Student: The target is a probable glutathione S-transferase-related transmembrane protein from Actinomycetes, possibly just one domain of it.

Target sequence: MTARTDRLELDRTVLGTPEELWSAWTTEAGLAGWWWHTWPDTRYRVDGRLGGTYHIEAAANGIAVRGEYLTWNPFTALEFSWIWTEDGADDPPERVSVTFSPDGERTRVHLVHTGPWTTSESAENYRQGWTFVLDALEASRS

Starting minibinder sequence: NEEEYRKKKNRLMFLYAKAQEEIEELEEALKKDPDNAELRRKYRDARKRMYILIQKLDYLEQKR

Here is the predicted structure of the unmutated complex.
């Protein structure tokens, strides 16, 4: 089976309730525990609501990501646009969908990231990046 | 342990060097065809991979 060039999909089952995982994804304090957390200059701004925006910036590296919350179903489903910025230049908008499903003391986090990519390398790069930050999320829950 | 640390670091540094080589090649190609959307997308992908490797290297140093 050939990997899709315009979509990637990941699953992680991590310790915590859907409410806790929701908070980790939708608050500034939550994101700071796992998202680019190894870069201490990272700034997190979140307007957590349907139609609100988020902006995460690692200025020392000249990169940022921002977007708008497109689906806001607390504790269950989150969808947001994704605009990668590098040295002041924006990539075309992409889309990320995350769902949270309870599994005993753990929560299954299912992530889909779609973009206008024409090669499997784009999806593979994002898979590796998401894998790294999701590993950090999992480690933060121990 | 120090042996596992050095092995992981050497592998990450190797991958970082390969990413830099690809970036240089794409920069040269873009000089010849600067509005090529495919080349610009490949360039952005290679730089994103470079940033992932920087994150992994920084994380490795913090765990040491």
């Amino acid at each position: 089976m050939t990997a899709r060039t315009d979509r990637l999909e990941l699953d992680r089952t991590v310790l915590g309730t859907p409410e806790e995982l929701w908070s980790a994804w939708t608050t500034e304090a939550g994101l700071a525990g796992w998202w680019w957390h190894t870069w201490p200059d990272t700034r997190y701004r979140v307007d957590g609501r349907l139609g609100g925006t988020y902006h995460i910036e690692a200025a020392a590296n000249g990169i940022a990501v921002r977007g708008e919350y497109l689906t806001w179903n607390p504790f269950t489903a989150l969808e947001f646009s994704w605009i990668w910025t590098e040295d002041g230049a924006d990539d075309p908008p992409e889309r990320v969908s995350v769902t949270f499903s309870p599994d005993g003391e753990r929560t299954r986090v299912h992530l889909v990231h779609t973009g206008p990519w024409t090669t499997s390398e784009s999806a593979e790069n994002y898979r590796q990046g998401w894998t790294f930050v999701l590993d950090a999320l999992e480690a933060s829950r121990s | 342990n120090e042996e596992e640390y050095r092995k992981k670091k050497n592998r990450l540094m190797f991958l970082y060097a390969k990413a830099q080589e690809e970036i240089e090649e794409l920069e040269e190609a873009l000089k010849k065809d600067p509005d090529n959307a495919e080349l610009r997308r490949k360039y952005r992908d290679a730089r994103k991979r470079m940033y992932i490797l920087i994150q992994k290297l920084d994380y490795l140093e913090q765990k040491r």

Tutor: The target–binder complexes are all models, so every structure and binding outcome here is a prediction rather than a measurement.

Student: What happens with lysine in place of the binder's Arg49?

Tutor: It ranks about the same as the starting design, which remains the parent. Arg49, in the binder's second helix, forms a salt bridge with the target's Glu121 and both hydrogen-bonds to and rests against Asn125. Lysine keeps the positive charge, but the model is too uncertain to show whether it keeps those contacts.

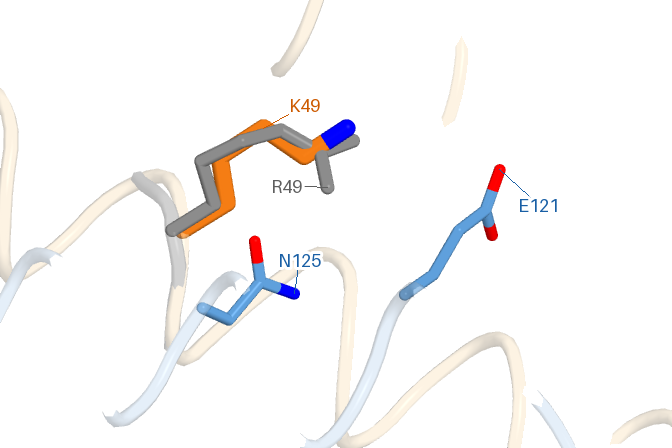
Lysine in place of Arg49 near Glu121 and Asn125, with the old side chain in gray, the new one in orange and target residues in blue. The close-ups each come from a single predicted structure, whose polar contacts are dashed; the description keeps to bonds found in a majority of the models.

Student: How about isoleucine in place of Arg41, tyrosine in place of Arg44 and valine in place of Ala46?

Tutor: The calculation disfavors the trio. In the parent, Arg41 grazes the target's Thr118 and Ser122, Arg44 lies against Asp91 in a salt bridge, and Ala46 has no lasting contact. Tyrosine cannot supply that charge pairing, but with three mutations and no reliable structure, none can be singled out.

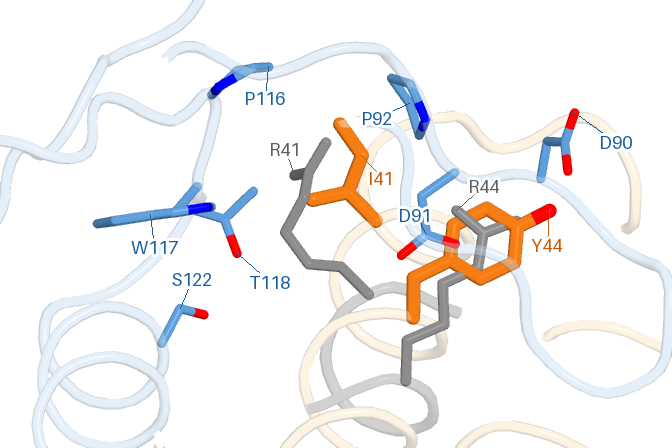
Isoleucine in place of Arg41 and tyrosine in place of Arg44, with target residues including Asp91, Thr118 and Ser122.

Student: And arginine in place of Lys48, leucine in place of Ile52 and phenylalanine in place of Ile54?

Tutor: This design is predicted to bind worse. Lys48 lies against the target's Trp84 and Tyr126, hydrogen-bonds to that tyrosine and pairs with Asp91. Ile52 sits on Gln128 and Gly129, and Ile54 on Trp39. The mutations preserve charge or hydrophobicity while altering shape, so fit may be the problem, though the new side chains cannot be placed with confidence.

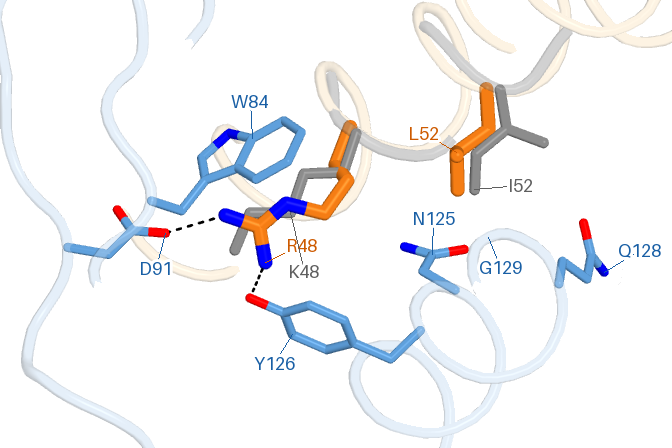
Arginine in place of Lys48 and leucine in place of Ile52, with target residues including Trp84, Asp91, Tyr126 and Gly129.

Student: What does tryptophan in place of Ile54 do alone?

Tutor: It scores below the parent. Isoleucine rests against the target's Trp39, and one might expect a second ring system to stack there. The model gives no dependable arrangement, however, and my inference is that tryptophan is too bulky.

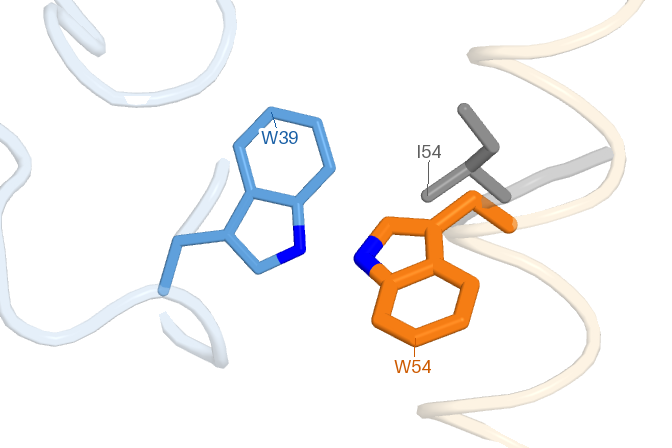
Tryptophan in place of Ile54, beside the target's Trp39.

Student: What about asparagine in place of Glu22, in the binder's first helix?

Tutor: Predicted binding is essentially unchanged, so the parent stays. Glu22 sits near the target's Glu121, another negative charge, while asparagine makes no steady contact. Removing the like-charge pairing brings no gain, which suggests it costs little.

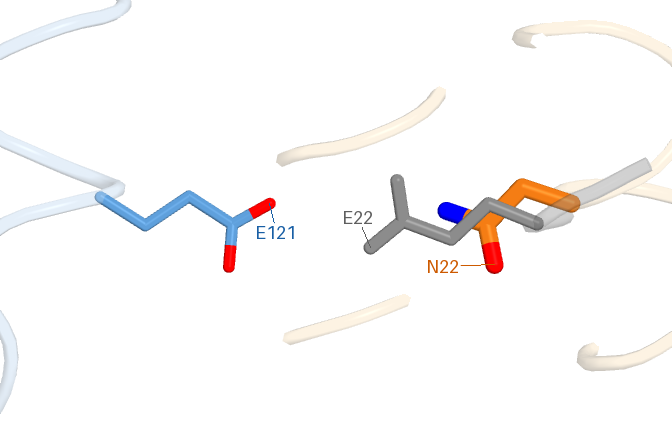
Asparagine in place of Glu22, with the target's Glu121.

Student: And asparagine in place of Glu38?

Tutor: That scores level with the parent and is not kept. Glu38, in the second helix, only brushes the target's Thr118 and Thr119, and asparagine has no regular partner. There seems to be little to lose here.

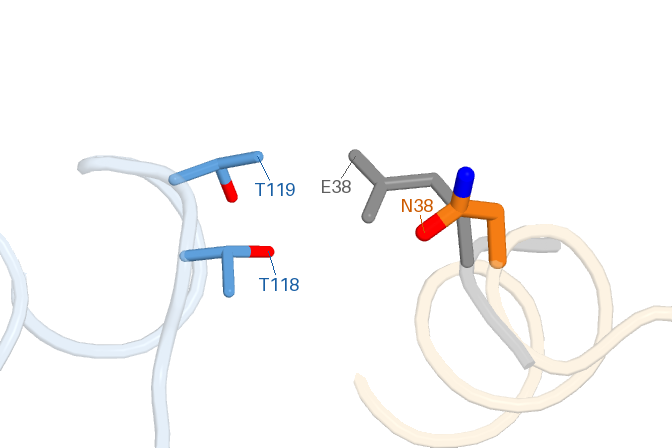
Asparagine in place of Glu38, near the target's Thr118 and Thr119.

Student: Suppose the next step puts glutamate in place of Arg41.

Tutor: It is predicted to bind far better and becomes the parent. Where arginine hardly reached the target, glutamate settles against the loop residues Trp117 and Thr118. It hydrogen-bonds to the backbone of Thr118 and Thr119 and to the Thr118 side chain. A carboxylate can accept hydrogen bonds from backbone amides and hydroxyls, which probably explains the gain. Elsewhere, the binder's Arg44 gains packing on Pro92 but loses its Asp91 salt bridge, and Lys48 loses its hydrogen bond to Tyr126.

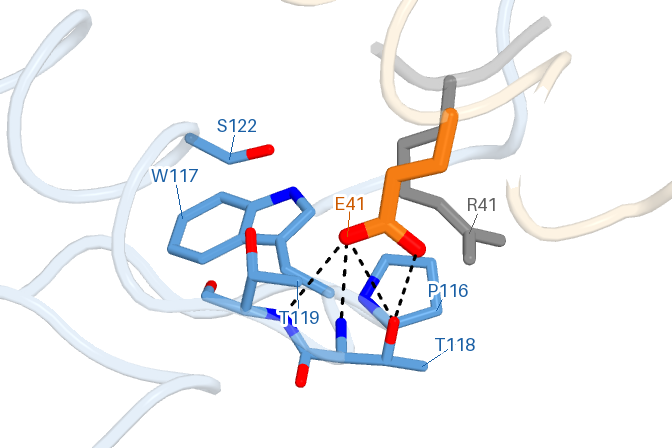
Glutamate in place of Arg41, with target residues including Trp117, Thr118 and Thr119.

Student: With Glu41 in hand, how does threonine in place of Ile52 fare?

Tutor: It ranks no better or worse, so isoleucine stays. In this parent, Ile52 lies on the target helix at Asn125 and Gly129, whereas the smaller threonine only skims Gln128 and Gly129. Meanwhile, the binder's Lys48 regains its bond to Tyr126 and Arg49 rests on Asn125, perhaps offsetting the lost packing.

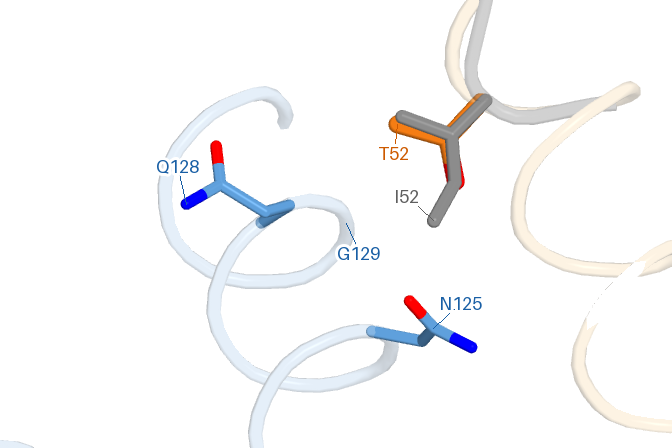
Threonine in place of Ile52, facing the target's Asn125, Gln128 and Gly129.

Student: What about isoleucine in place of Tyr51?

Tutor: The calculation favors it, and it is carried forward. Tyrosine lay against Ile63 and Glu86 on the target's strands. Isoleucine keeps the Ile63 contact and trades Glu86 for Trp84, so a compact hydrophobic side chain may suit those two nonpolar neighbors better. The binder also gains a salt bridge from Arg47 to Asp87 and packing of Ile52 on Gln128.

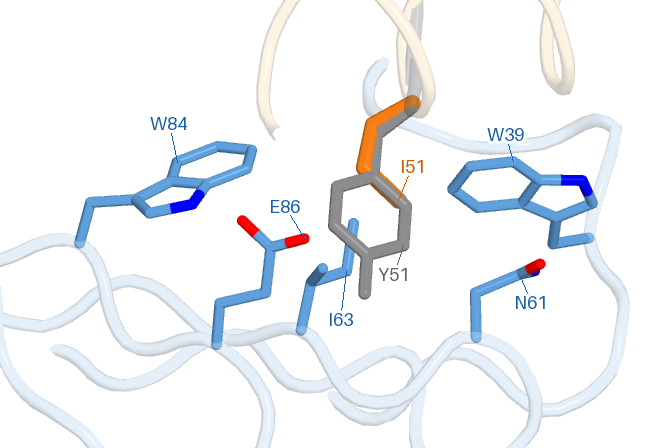
Isoleucine in place of Tyr51, with target residues including Ile63, Trp84 and Glu86.

Student: Now take tyrosine in place of Asp45, asparagine in place of Tyr59 and tyrosine in place of Gln62.

Tutor: Together they rank far worse. Asp45 nestles against the target's Glu121 and Ser122, hydrogen-bonds to Ser122 and has a backbone-mediated hydrogen bond with Asn125. Tyr45 keeps the Asn125 bond but loses the one to Ser122, instead bonding to Glu94 and Trp117 and lying against Trp117, Ser122 and Tyr126. Asn59 keeps Tyr59's contact with Phe132 and adds Thr38, while Tyr62 still touches Thr38 but lacks Gln62's bond to its backbone.

The binder's Ile51 also leaves Trp84, although Glu41 and Lys48 gain hydrogen bonds to Ser122 and Tyr126. With so many gains alongside the losses, the contacts don't readily explain the drop, and no single mutation can be blamed.

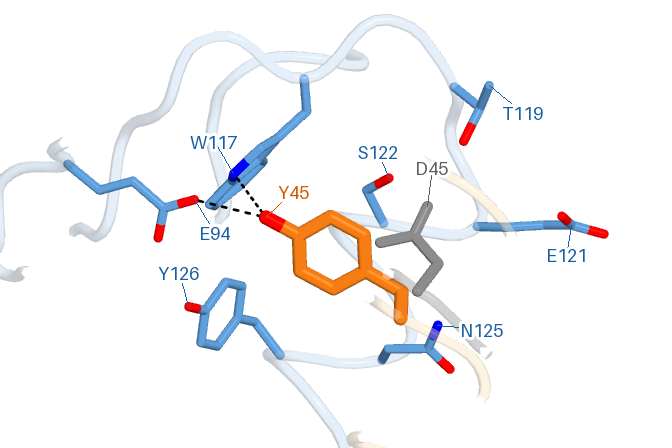
Tyrosine in place of Asp45, with target residues including Glu94, Trp117, Ser122 and Tyr126.

Student: What comes of methionine in place of Gln55?

Tutor: The calculation is indifferent, and the parent is unchanged. Glutamine lies between the target's Trp39 and Phe132, and methionine touches both and also reaches Trp36. A flexible nonpolar chain is a natural match for aromatic rings, yet the added contact gives no clear advantage here.

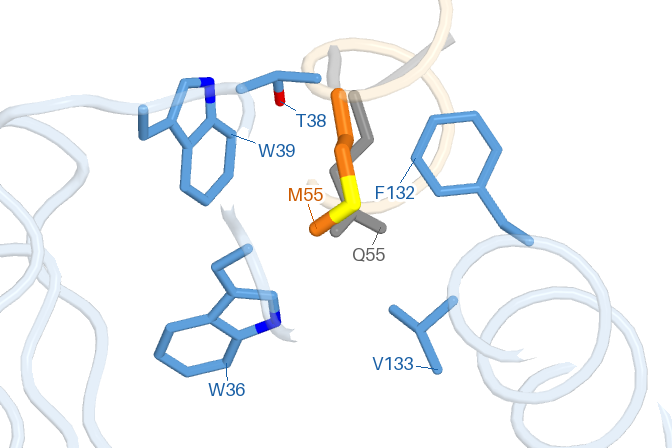
Methionine in place of Gln55, with target residues including Trp36, Trp39 and Phe132.

Student: And if methionine in place of Gln55 comes with lysine in place of both Arg47 and Arg49?

Tutor: That combination is predicted to improve binding, and all three mutations enter the parent. Lys47 still lies on the target's Glu86 and pairs with Asp87, but gives up arginine's salt bridge to Glu86. Lys49 preserves the bridge to Glu121, Met55 again meets the three aromatic rings, and the binder's Lys48 recovers its bond to Tyr126.

Met55 and Lys49 each made little difference alone, the latter in an earlier parent, and Lys47 has no separate test. The credit therefore belongs to the set.

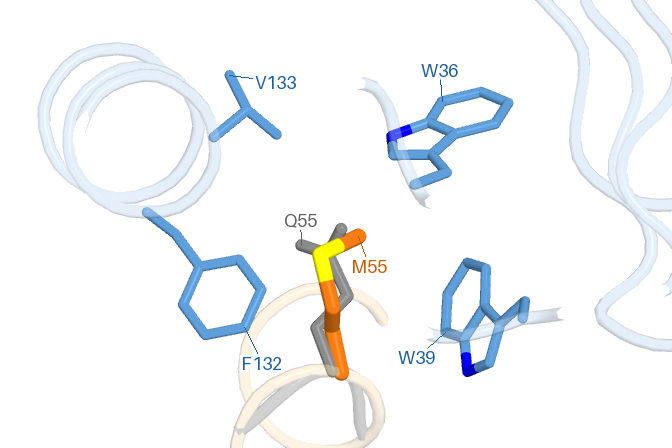
Methionine in place of Gln55, with the target's Trp36, Trp39, Phe132 and Val133.

Student: Asp45 sits near the target's negative Glu121. What does leucine in place of Asp45 do?

Tutor: It scores far below the parent. Leucine removes the like-charge pairing and rests on Glu121, Ser122 and Asn125, but the hydrogen bonds to Ser122 and Asn125 vanish. Other binder contacts go too: Glu41 with Trp117, Arg44 with Pro92, and the hydrogen bond from Lys56 to Gln128. Tyrosine here also lost the Ser122 bond, so I infer that a small hydrogen-bonding side chain helps seat the helix, outweighing any repulsion.

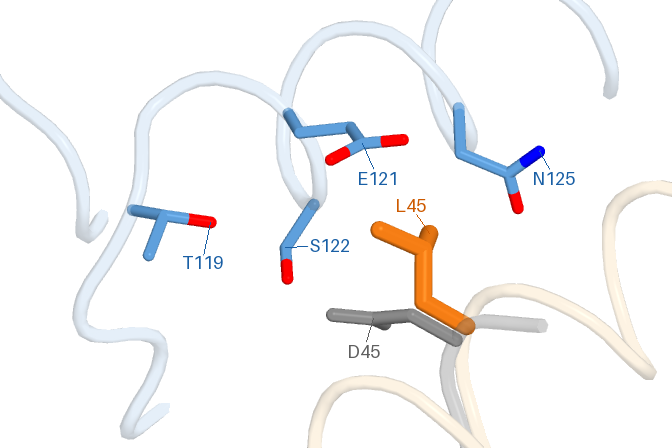
Leucine in place of Asp45, with the target's Thr119, Glu121, Ser122 and Asn125.

Student: How about glycine in place of Met55?

Tutor: That is predicted to impair binding. Methionine fills the space among the target's Trp36, Trp39 and Phe132, whereas glycine scarcely meets the latter two. Since glutamine did about as well as methionine, the position probably needs length more than strict hydrophobicity. Glycine may also loosen the helix.

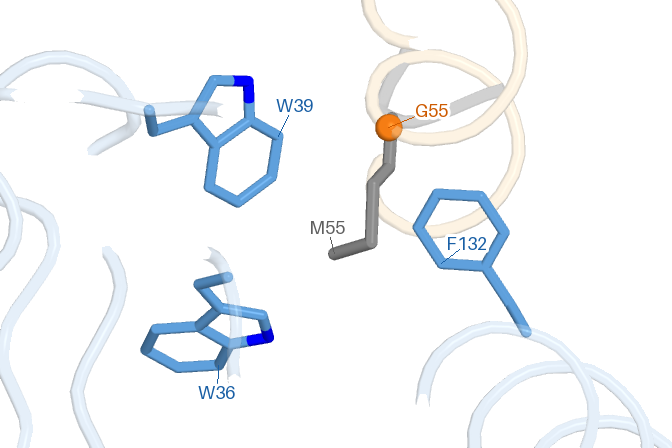
Glycine in place of Met55, with the target's Trp36, Trp39 and Phe132.

Student: And leucine in place of Ile52, this time by itself?

Tutor: It ranks alongside the parent and is not adopted. Both side chains cover the target's Gln128 and Gly129, but leucine exchanges Asn125 for Phe132. The binder's Lys48 and Lys56 lose their hydrogen bonds to Tyr126 and Gln128, at no evident cost. Taken with threonine, this suggests a tolerant position.

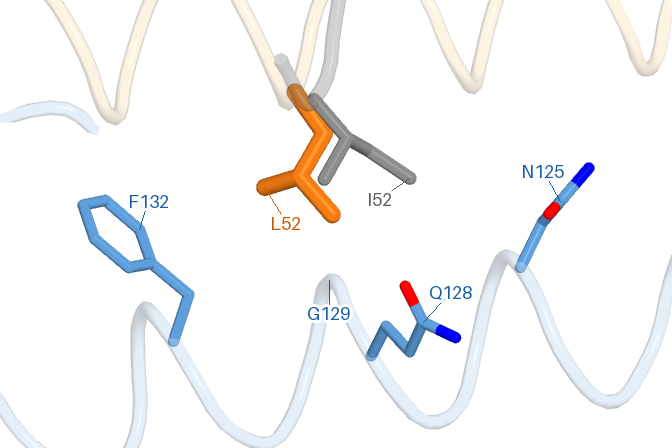
Leucine in place of Ile52, with the target's Asn125, Gln128, Gly129 and Phe132.

Student: What happens with proline in place of Lys48?

Tutor: The calculation strongly disfavors it, and no trustworthy bound arrangement emerges. Lysine runs along the target's Trp84 and Tyr126, with its amino group pairing with Asp91 and bonding to Tyr126. Proline has neither the reach nor the charge, and it tends to kink helices, so either effect could be responsible.

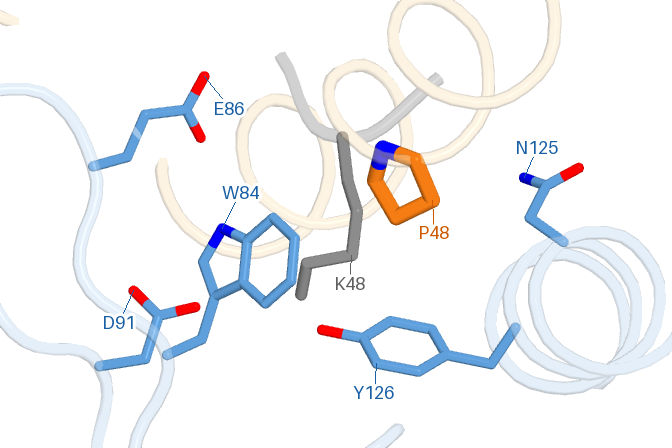
Proline in place of Lys48, with target residues including Trp84, Asp91 and Tyr126.

Student: What about aspartate in place of Glu22?

Tutor: There is no real change in predicted binding, and Glu22 stays. The shorter acid no longer sits steadily near the target's Glu121. As with asparagine, ending that encounter seems to matter little.

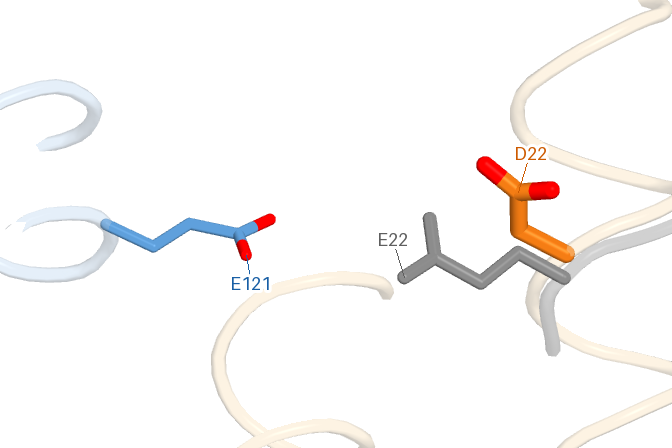
Aspartate in place of Glu22, with the target's Glu121.

Student: And glycine in place of Lys48?

Tutor: This design is predicted to bind far worse, and its position on the target is uncertain. Glycine has no side chain to lie on Trp84 and Tyr126 or pair with Asp91. The result agrees with proline in suggesting that lysine is an anchor, although both replacements are also poor helix formers.

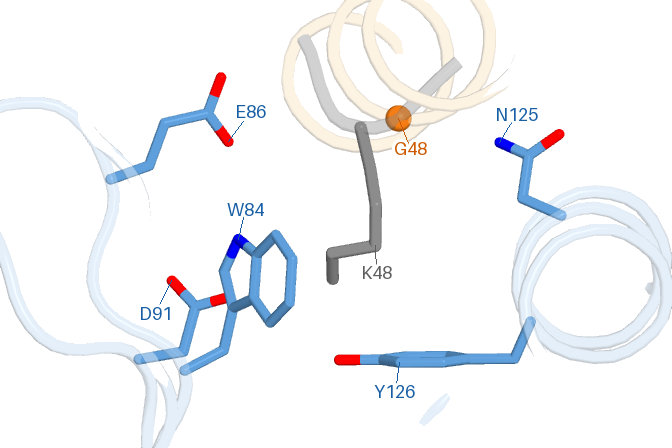
Glycine in place of Lys48, with target residues including Trp84, Asp91 and Tyr126.

Student: How does leucine in place of Ile54 compare?

Tutor: It scores about even, so the parent stands. In this complex, either side chain only grazes the target's Trp39 and Asn61. This rim position appears to accept a similarly sized residue, unlike the larger tryptophan.

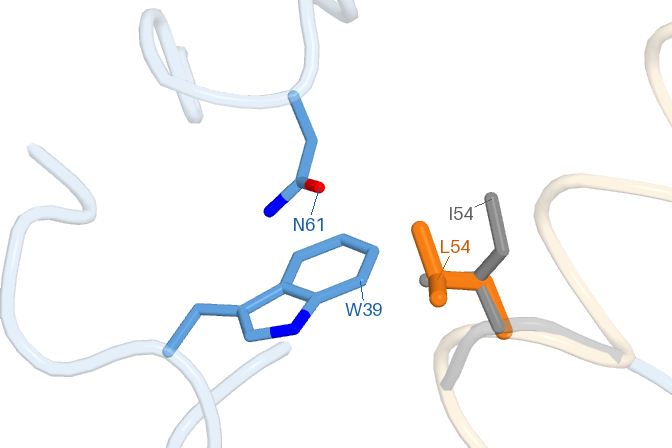
Leucine in place of Ile54, near the target's Trp39 and Asn61.

Student: Which design comes out best overall?

Tutor: The one carrying Glu41, Lys47, Lys49, Ile51 and Met55. It ranks far better than the start, and its interface is predicted with confidence.

Final sequence: NEEEYRKKKNRLMFLYAKAQEEIEELEEALKKDPDNAELREKYRDAKKKMIILIMKLDYLEQKR

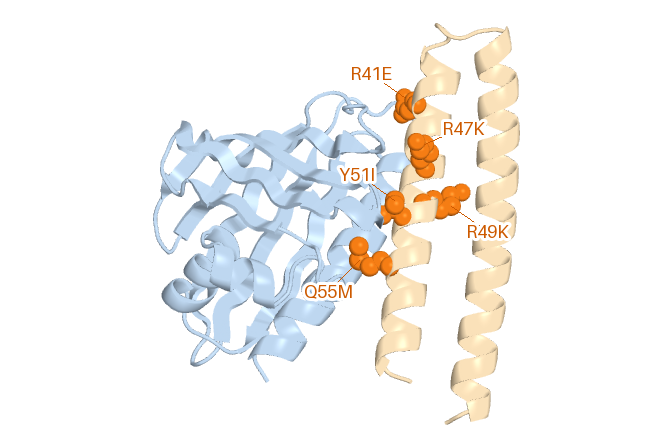
The whole final complex, with the target in pale blue, the binder in pale orange and side chains that differ from the start as orange spheres.

Student: So what does this target want from a binder?

Tutor: The predictions favor an interface carried by the binder's second helix. At one end, they favor glutamate at 41 to hydrogen-bond with the target's loop around Thr118, small polar aspartate at 45 against Ser122 and Asn125, and lysine at 48 reaching past Trp84 and Tyr126 to Asp91. Lysines at 47 and 49 pair with the target's Asp87 and Glu121, though their individual benefit is unproven.

Farther along, the calculation prefers isoleucine to tyrosine at 51, against the target's Ile63, and a long side chain such as methionine or glutamine at 55, by Trp39 and Phe132. The binder's Lys56, Asp58 and Tyr59 add contacts with Gln128, Trp39 and Phe132, respectively, but are not tested singly. Positions 22, 38 and 52 tolerate the single mutations tried.

The predictions argue against leucine at 45, tryptophan at 54, glycine at 48 or 55, and proline at 48. Above all, they favor keeping the hydrogen bonds at 45, even with a like charge nearby, and the long, charged side chain at 48.